# Shaping a minibinder against a bacterial PIN-domain protein

The starting design is a helical minibinder of 87 residues, modelled against a bacterial PIN-domain protein that is predicted to bind nucleic acids.

Starting design: MSAFEKYIKLREEALGEPPNIPEEEREEVEREVEEIVEEYERAKREGASKEELDELLAEIQKVFAELHRRHPEGALVALNKLIRALR

Target: MKILFDTNILVDALTEREPFAANASLLLAHVEKHHIQGYLAATTITTLSYLLSKYGSKPLAWQQLDIILQLFEISEINKFIIQQAHSLQAIDFEDAVLYCAAAHSGCHAIVTRNIKDFKTSPIPVYTPDELLVILAIK

Folding the sequences together gives this model.
């Protein structure tokens, strides 16, 4: 199962942001055990680089990115993806880029805390709780 | 409990199972990490600058780099928690 992770899921786990950190960490464990194939948008990588460096240190952020790149696939963002997202006239353009990239990469779903932000997603969108329930059934 | 033992427990907590790391690799990394951690704690007690302490933390991270390339599972959360605990 190919799942694109919203940026906030990674931030929740890595900054231990309660009440969200526990479920985010459990989802990371499923990626790390290869129960799901995790995807990140290319823009998520640059955002994580900035945030992890800012709130930690550059050496730590570099090592964290190295691990993330080993564990996740990257959903490409090219001109076609940007034009597709732009054409949707979505309320949140950044989110439209994310779910257009996810669909282009063949992801089966997106995981995010903010389902409302992904209303126009062409693929299913789950909260962390919902995805964890789905994974526990299997 | 040593810093390396705490790190291994943090990997186990993140995965929900013991990390699959060969004993020889553990022992090698443990020796190197504990040596630098001791240097870090000494420097901290002696009032070393933030820049000097950050350089020692970066050295600790470098020791883990090859282990993480071969065994990345559980490492992301465990590394973050270990470094935060040392500071």

The binder's third helix lies along target Pro59, Leu60 and Ile67, and the following loop meets target Glu32. In its fourth helix, Leu76 rests among target Leu14, Ile67 and Ile68, Asn80 hydrogen-bonds to target Leu14 and Gln64, and Arg84 forms a salt bridge with target Glu16. Binder Leu15, in the first helix, meets target Lys33.

All structures and binding outcomes here are computer predictions, not measurements. Each round alters the running best, initially the starting design.

## Round 1: Q61M

Binder Gln61, in the third helix, rests on target Leu60 and hydrogen-bonds to its backbone. Is methionine predicted to outperform it?

Yes, by a wide margin, and Q61M is kept. Met61 gives up the hydrogen bond but lies against target Leu60, Gln63 and Gln64. A flexible, nonpolar chain probably covers this stretch of helix better.

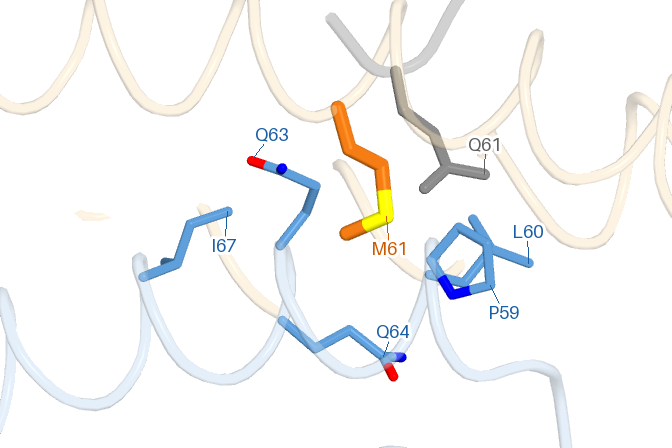
Q61M beside target Leu60, Gln63 and Gln64, with the old side chain gray, the new one orange and target residues blue. The close-ups each come from a single predicted structure, whose polar contacts are dashed; the text follows the consensus of the predictions, so the two can differ.

## Round 2: A75G

Binder Ala75, in the loop, grazes target Glu32. Would glycine be expected to raise or lower binding?

Neither, most likely, so the running best stands. Binder Gly74 and Gly75 gain backbone hydrogen bonds to target Glu32 while binder Val77 loses one, perhaps an even trade.

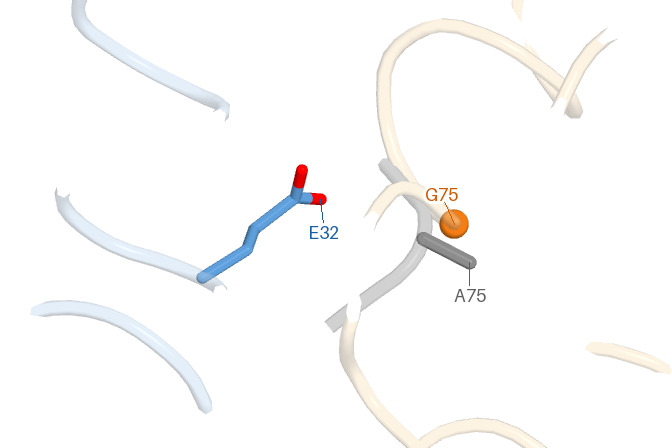
A75G beside target Glu32.

## Round 3: A14L

Binder Ala14, in the first helix, only brushes target Ala29. Would ordering A14L give a better predicted binder?

No, a far worse one. Leucine still only brushes target Ala29, so the contacts leave the drop unexplained.

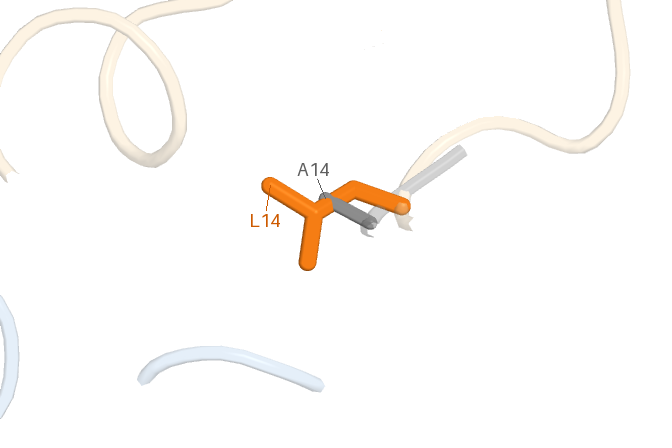
A14L, with no target residue close enough to draw.

## Round 4: N80R

Binder Asn80 rests on target Leu14 and hydrogen-bonds to its backbone and to target Gln64. Does arginine make the modelled binder stickier?

No, far less sticky, with no reliable placement on the target. A long, charged side chain probably cannot reproduce the short amide's bonds.

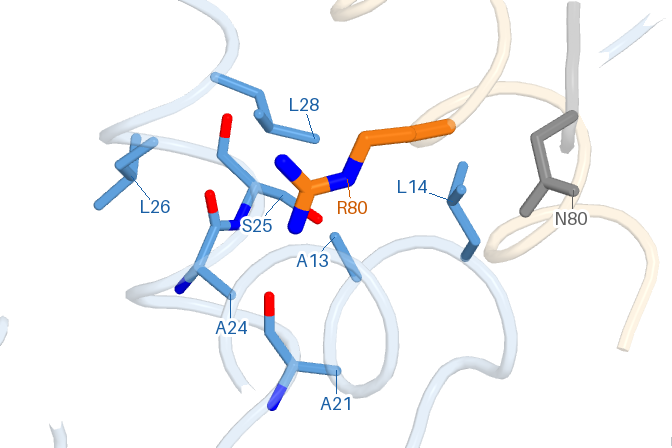
N80R overlaid on the earlier design's pose, near target Ala13, Leu14, Ser25 and Leu28.

## Round 5: H68R

Binder His68, in the third helix, now makes only glancing contact with target Gln70. Is it correct that H68R outperforms the running best in prediction?

No, it is predicted to underperform. Arg68 lies against target Gln70 and hydrogen-bonds to it, so the contacts do not account for the loss.

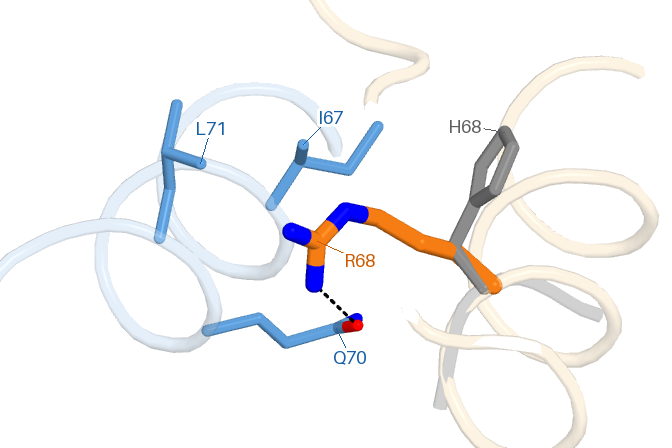
H68R near target Ile67, Gln70 and Leu71.

## Round 6: L57Q

Binder Leu57, in the third helix, lies at the edge of target Leu60. Should glutamine raise or lower predicted binding?

Lower it sharply, most likely, and the model cannot dock the variant with confidence. Since leucine makes so little target contact, its nonpolar bulk may instead support the binder's own fold.

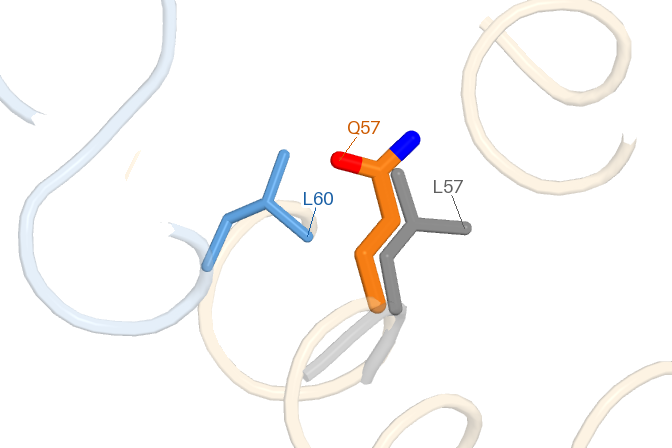
L57Q beside target Leu60.

## Round 7: E55N and L57A

Binder Glu55 rests on target Pro59, and binder Leu57 skims target Leu60. Would ordering asparagine and alanine here give a better predicted binder?

No, a far worse one, with an uncertain placement. Losing Leu57 is again a plausible cause, but the changes cannot be separated.

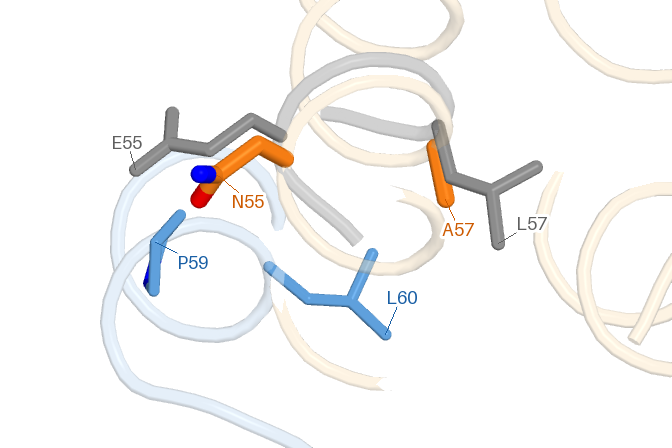
E55N and L57A near target Pro59 and Leu60.

## Round 8: N80Y

Binder Asn80 hydrogen-bonds to target Gln64 and the backbone of target Leu14. Is tyrosine expected to make the binder stickier?

No, the prediction is less sticky. Tyr80 leans on target Leu14 and Thr15 but makes neither bond. Together with N80R, this suggests that the site prefers a compact polar group.

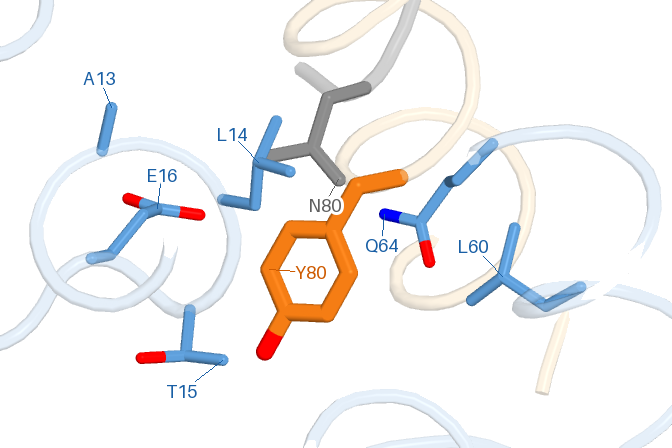
N80Y near target Leu14, Thr15 and Gln64.

## Round 9: K9E and A65I

Binder Lys9, in the first helix, has no lasting target contact. Binder Ala65, in the third, touches target Ile67 and hydrogen-bonds through its backbone to target Gln70. Is this variant predicted to outperform the running best?

Yes, and both changes are kept. Glu9 stays clear of the target, while Ile65 loses the hydrogen bond but covers target Gln63, Asp66 and Ile67. The broader nonpolar contact may help, though neither change is tested alone.

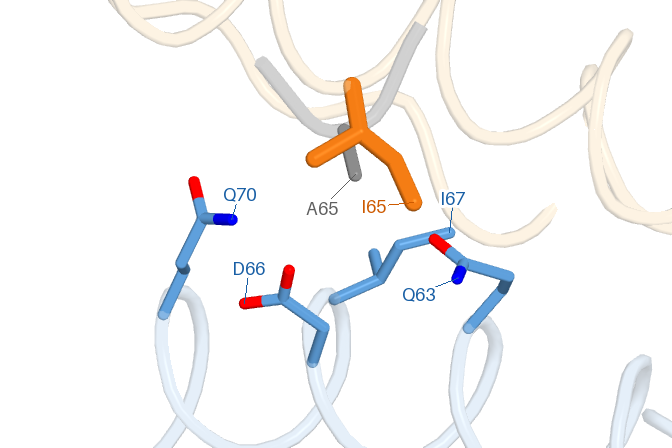
A65I near target Gln63, Asp66, Ile67 and Gln70.

## Round 10: G74N and A75H

In the loop, binder Gly74 grazes target Glu32, and the backbone of binder Ala75 now hydrogen-bonds to it. Would this pair be expected to raise or lower binding?

Lower it greatly, most likely. Asn74 touches target Leu71, His75 loses the hydrogen bond, and binder Leu79 leaves target Ile67. Either change might distort the loop.

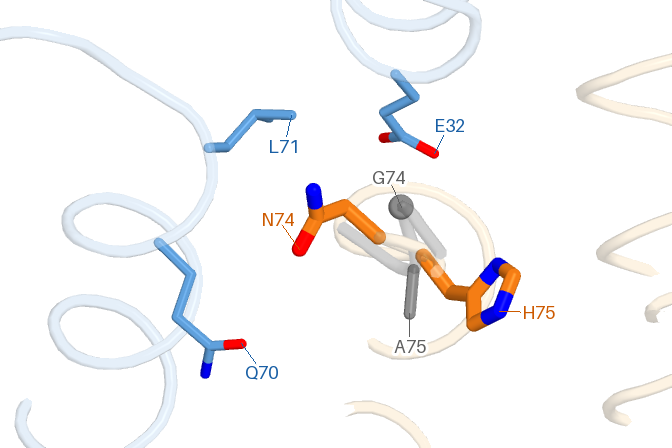
G74N and A75H near target Glu32, Gln70 and Leu71.

## Round 11: M61Y and R84N

Binder Met61 lies on target Gln63 and Gln64. Binder Arg84 forms a salt bridge with target Glu16 and hydrogen-bonds to the backbone of target Thr15. Would ordering this pair improve on the running best in prediction?

No, predicted binding is far worse. Tyr61 adds contact with target Ile67, but Asn84 makes only a hydrogen bond to target Glu16. The lost charge pairing or the bulky ring could be responsible.

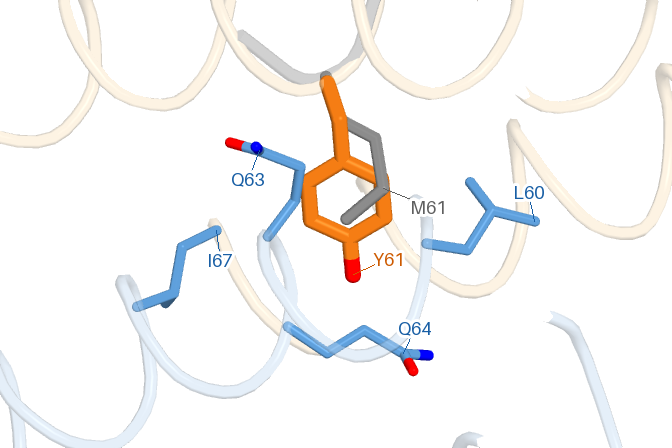
M61Y near target Leu60, Gln63, Gln64 and Ile67.

## Round 12: A14E

Binder Ala14 sits just within reach of target Ala29. Does glutamate make the modelled binder stickier?

No, far less sticky. Glu14 presses on target Ala29 but brings negative charge near target Glu32, and binder Lys81 loses its salt bridge to target Glu16. Repulsion may contribute, but uncharged leucine also fares badly, suggesting that size matters.

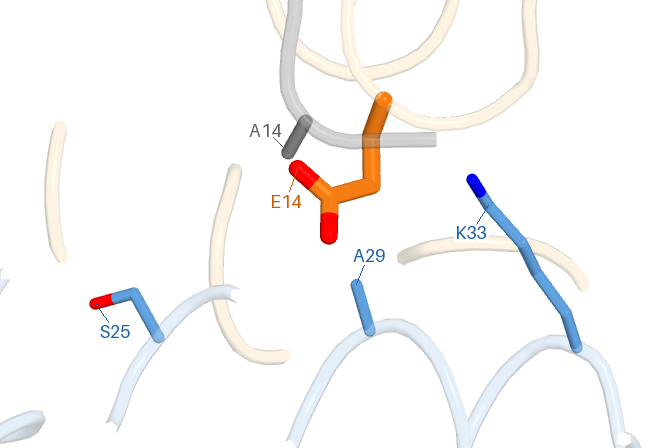
A14E near target Ser25, Ala29 and Lys33.

## Round 13: A14V and L57Y

Binder Ala14 and Leu57 lightly touch target Ala29 and Leu60, respectively. Are valine and tyrosine predicted to outperform them?

No, they fall far short in prediction, with no trustworthy docking. Both positions have already proved sensitive alone, so either change could be the cause.

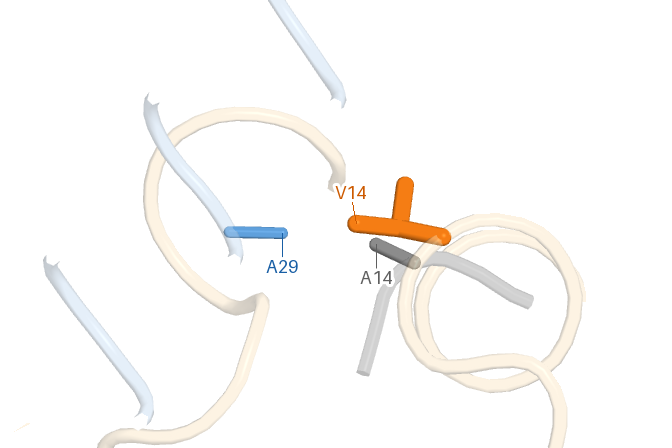
A14V beside target Ala29.

## Round 14: H68R

In the present running best, binder His68 has no consistent target contact. Would arginine now be expected to raise or lower binding?

Lower it, most likely, and this time steeply. The variant finds no dependable placement, and the contacts offer no explanation.

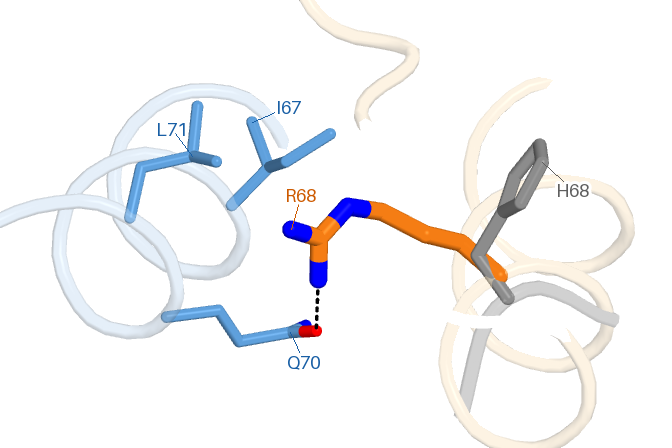
H68R near target Ile67, Gln70 and Leu71.

## Round 15: A75G

Unlike in round 2, binder Ala75 already hydrogen-bonds through its backbone to target Glu32. Would ordering A75G now give a better predicted binder?

No, a worse one. Gly75 keeps the bond, but binder Leu15 leaves target Ala29 and Glu32 while contacts along the third helix reshuffle. Glycine may add flexibility with no new bond to compensate.

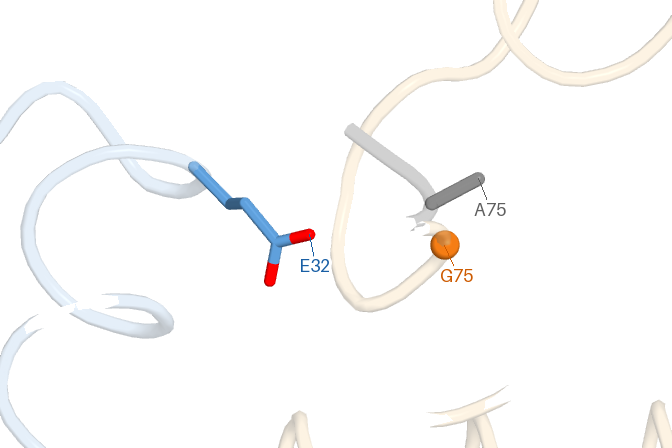
A75G beside target Glu32.

## Round 16: M61A and L76M

Binder Met61 covers target Gln63 and Gln64. Binder Leu76 nestles among target Leu14, Ile67, Ile68 and Leu71, its backbone bonded to target Glu32. Does this pair make the modelled binder stickier?

No, far less sticky, and its placement is unreliable. Alanine removes much of a useful side chain, and methionine may fit the nonpolar patch less well, but their shares are unknown.

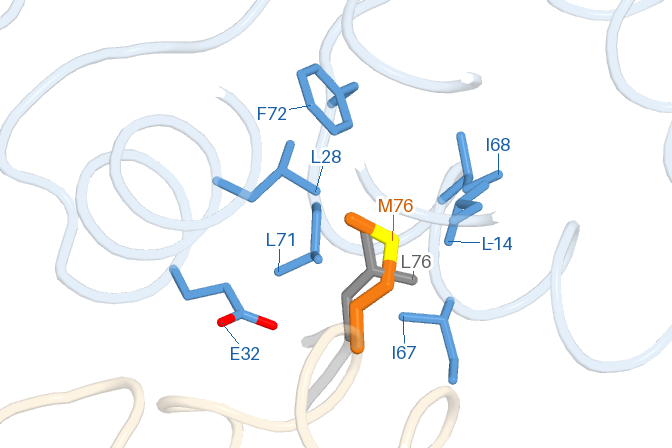
L76M among target Leu14, Leu28, Ile67, Ile68 and Leu71.

## Round 17: V77P and K81E

In the fourth helix, binder Val77 touches target Ser25 and Leu28 and hydrogen-bonds through its backbone to target Glu32. Binder Lys81 forms a salt bridge with target Glu16. Is this variant predicted to outperform the running best?

No, predicted binding falls far behind, with no convincing placement. Proline lacks a backbone NH to donate, and Glu81 would face a like charge, so either could do harm.

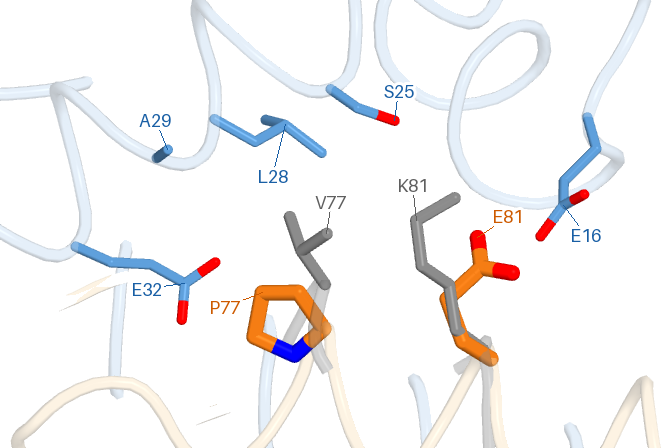
V77P and K81E overlaid on the earlier design's pose, near target Glu16, Ser25, Leu28 and Glu32.

## Round 18: E73D

Binder Glu73, in the loop, now makes no sustained target contact. Would the shorter aspartate be expected to raise or lower binding?

Raise it, most likely, so E73D is kept. Asp73 has no lasting contact either. It might steady the loop, but the contacts do not explain the gain.

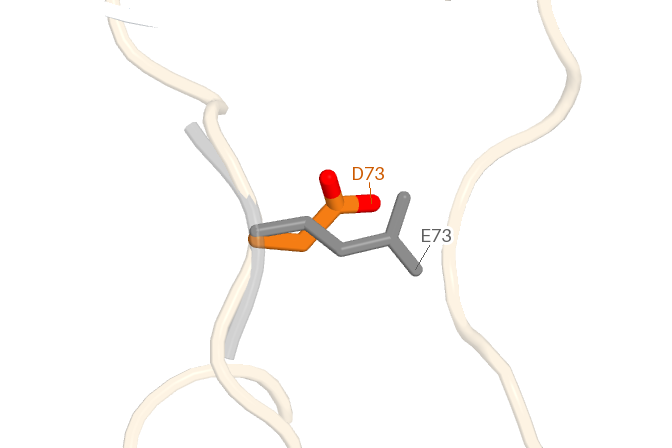
E73D, with no target residue close enough to draw.

## Round 19: D54E and A75E

Binder Asp54, in the third helix, hydrogen-bonds to target Ser57 and touches target Leu60. The backbone of binder Ala75 bonds to target Glu32. Would ordering glutamate at both positions give a better predicted binder?

Yes, a better one, and both changes are kept. The two hydrogen bonds persist. Glu54 leaves target Leu60, binder Met61 regains it, and Glu75 reaches target Ile67. That added coverage may help, but neither change can take sole credit.

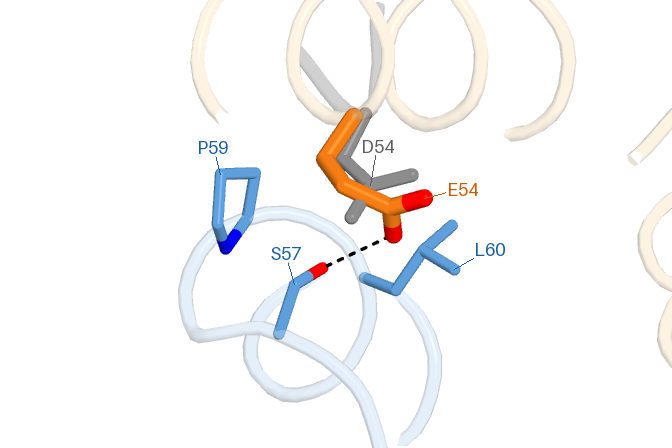
D54E near target Ser57, Pro59 and Leu60.

## The final design

The overall best carries K9E, D54E, Q61M, A65I, E73D and A75E. It docks confidently in the model and is predicted to bind far better than the start.

Final design: MSAFEKYIELREEALGEPPNIPEEEREEVEREVEEIVEEYERAKREGASKEELEELLAEIMKVFIELHRRHPDGELVALNKLIRALR

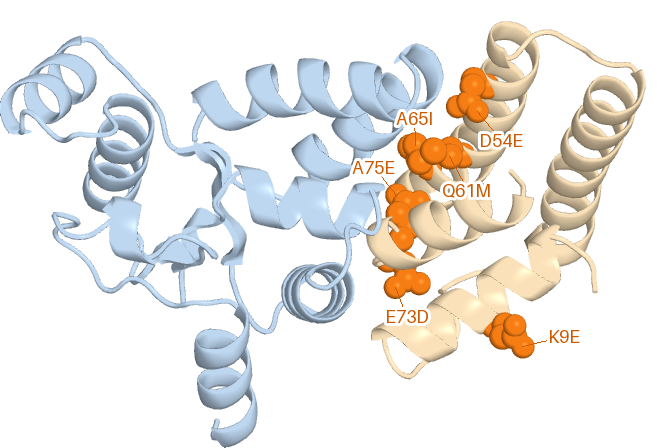
The final complex, with the target pale blue, the binder pale orange and side chains that differ from the start as orange spheres.

## What this target wants

The predictions favor nonpolar cover along the target helix from Leu60 to Leu71. Binder Met61 has the clearest support, with Ile65, Leu76 and Ile83 also on that surface. Binder Val77 covers target Ser25 and Leu28, and binder Leu15 meets target Ala29, Glu32 and Lys33.

Among polar contacts, they favor the compact amide of binder Asn80 at target Leu14 and Gln64. The best design also places positive Lys81 and Arg84 by target Glu16, bonds Glu54 to target Ser57, and pairs Arg69 with target Asp66. The backbone of binder positions 75 to 77 holds target Glu32, with aspartate preferred nearby at 73. Support for individual side chains is weaker where they change only in pairs or remain untested.

The predictions discourage enlarging binder Ala14, replacing Leu57 or Asn80, and putting arginine at 68 or glycine at 75. Paired changes also counsel caution about proline at 77 and losing positive charge at 81 or 84. Even positions with little target contact can matter greatly to predicted binding.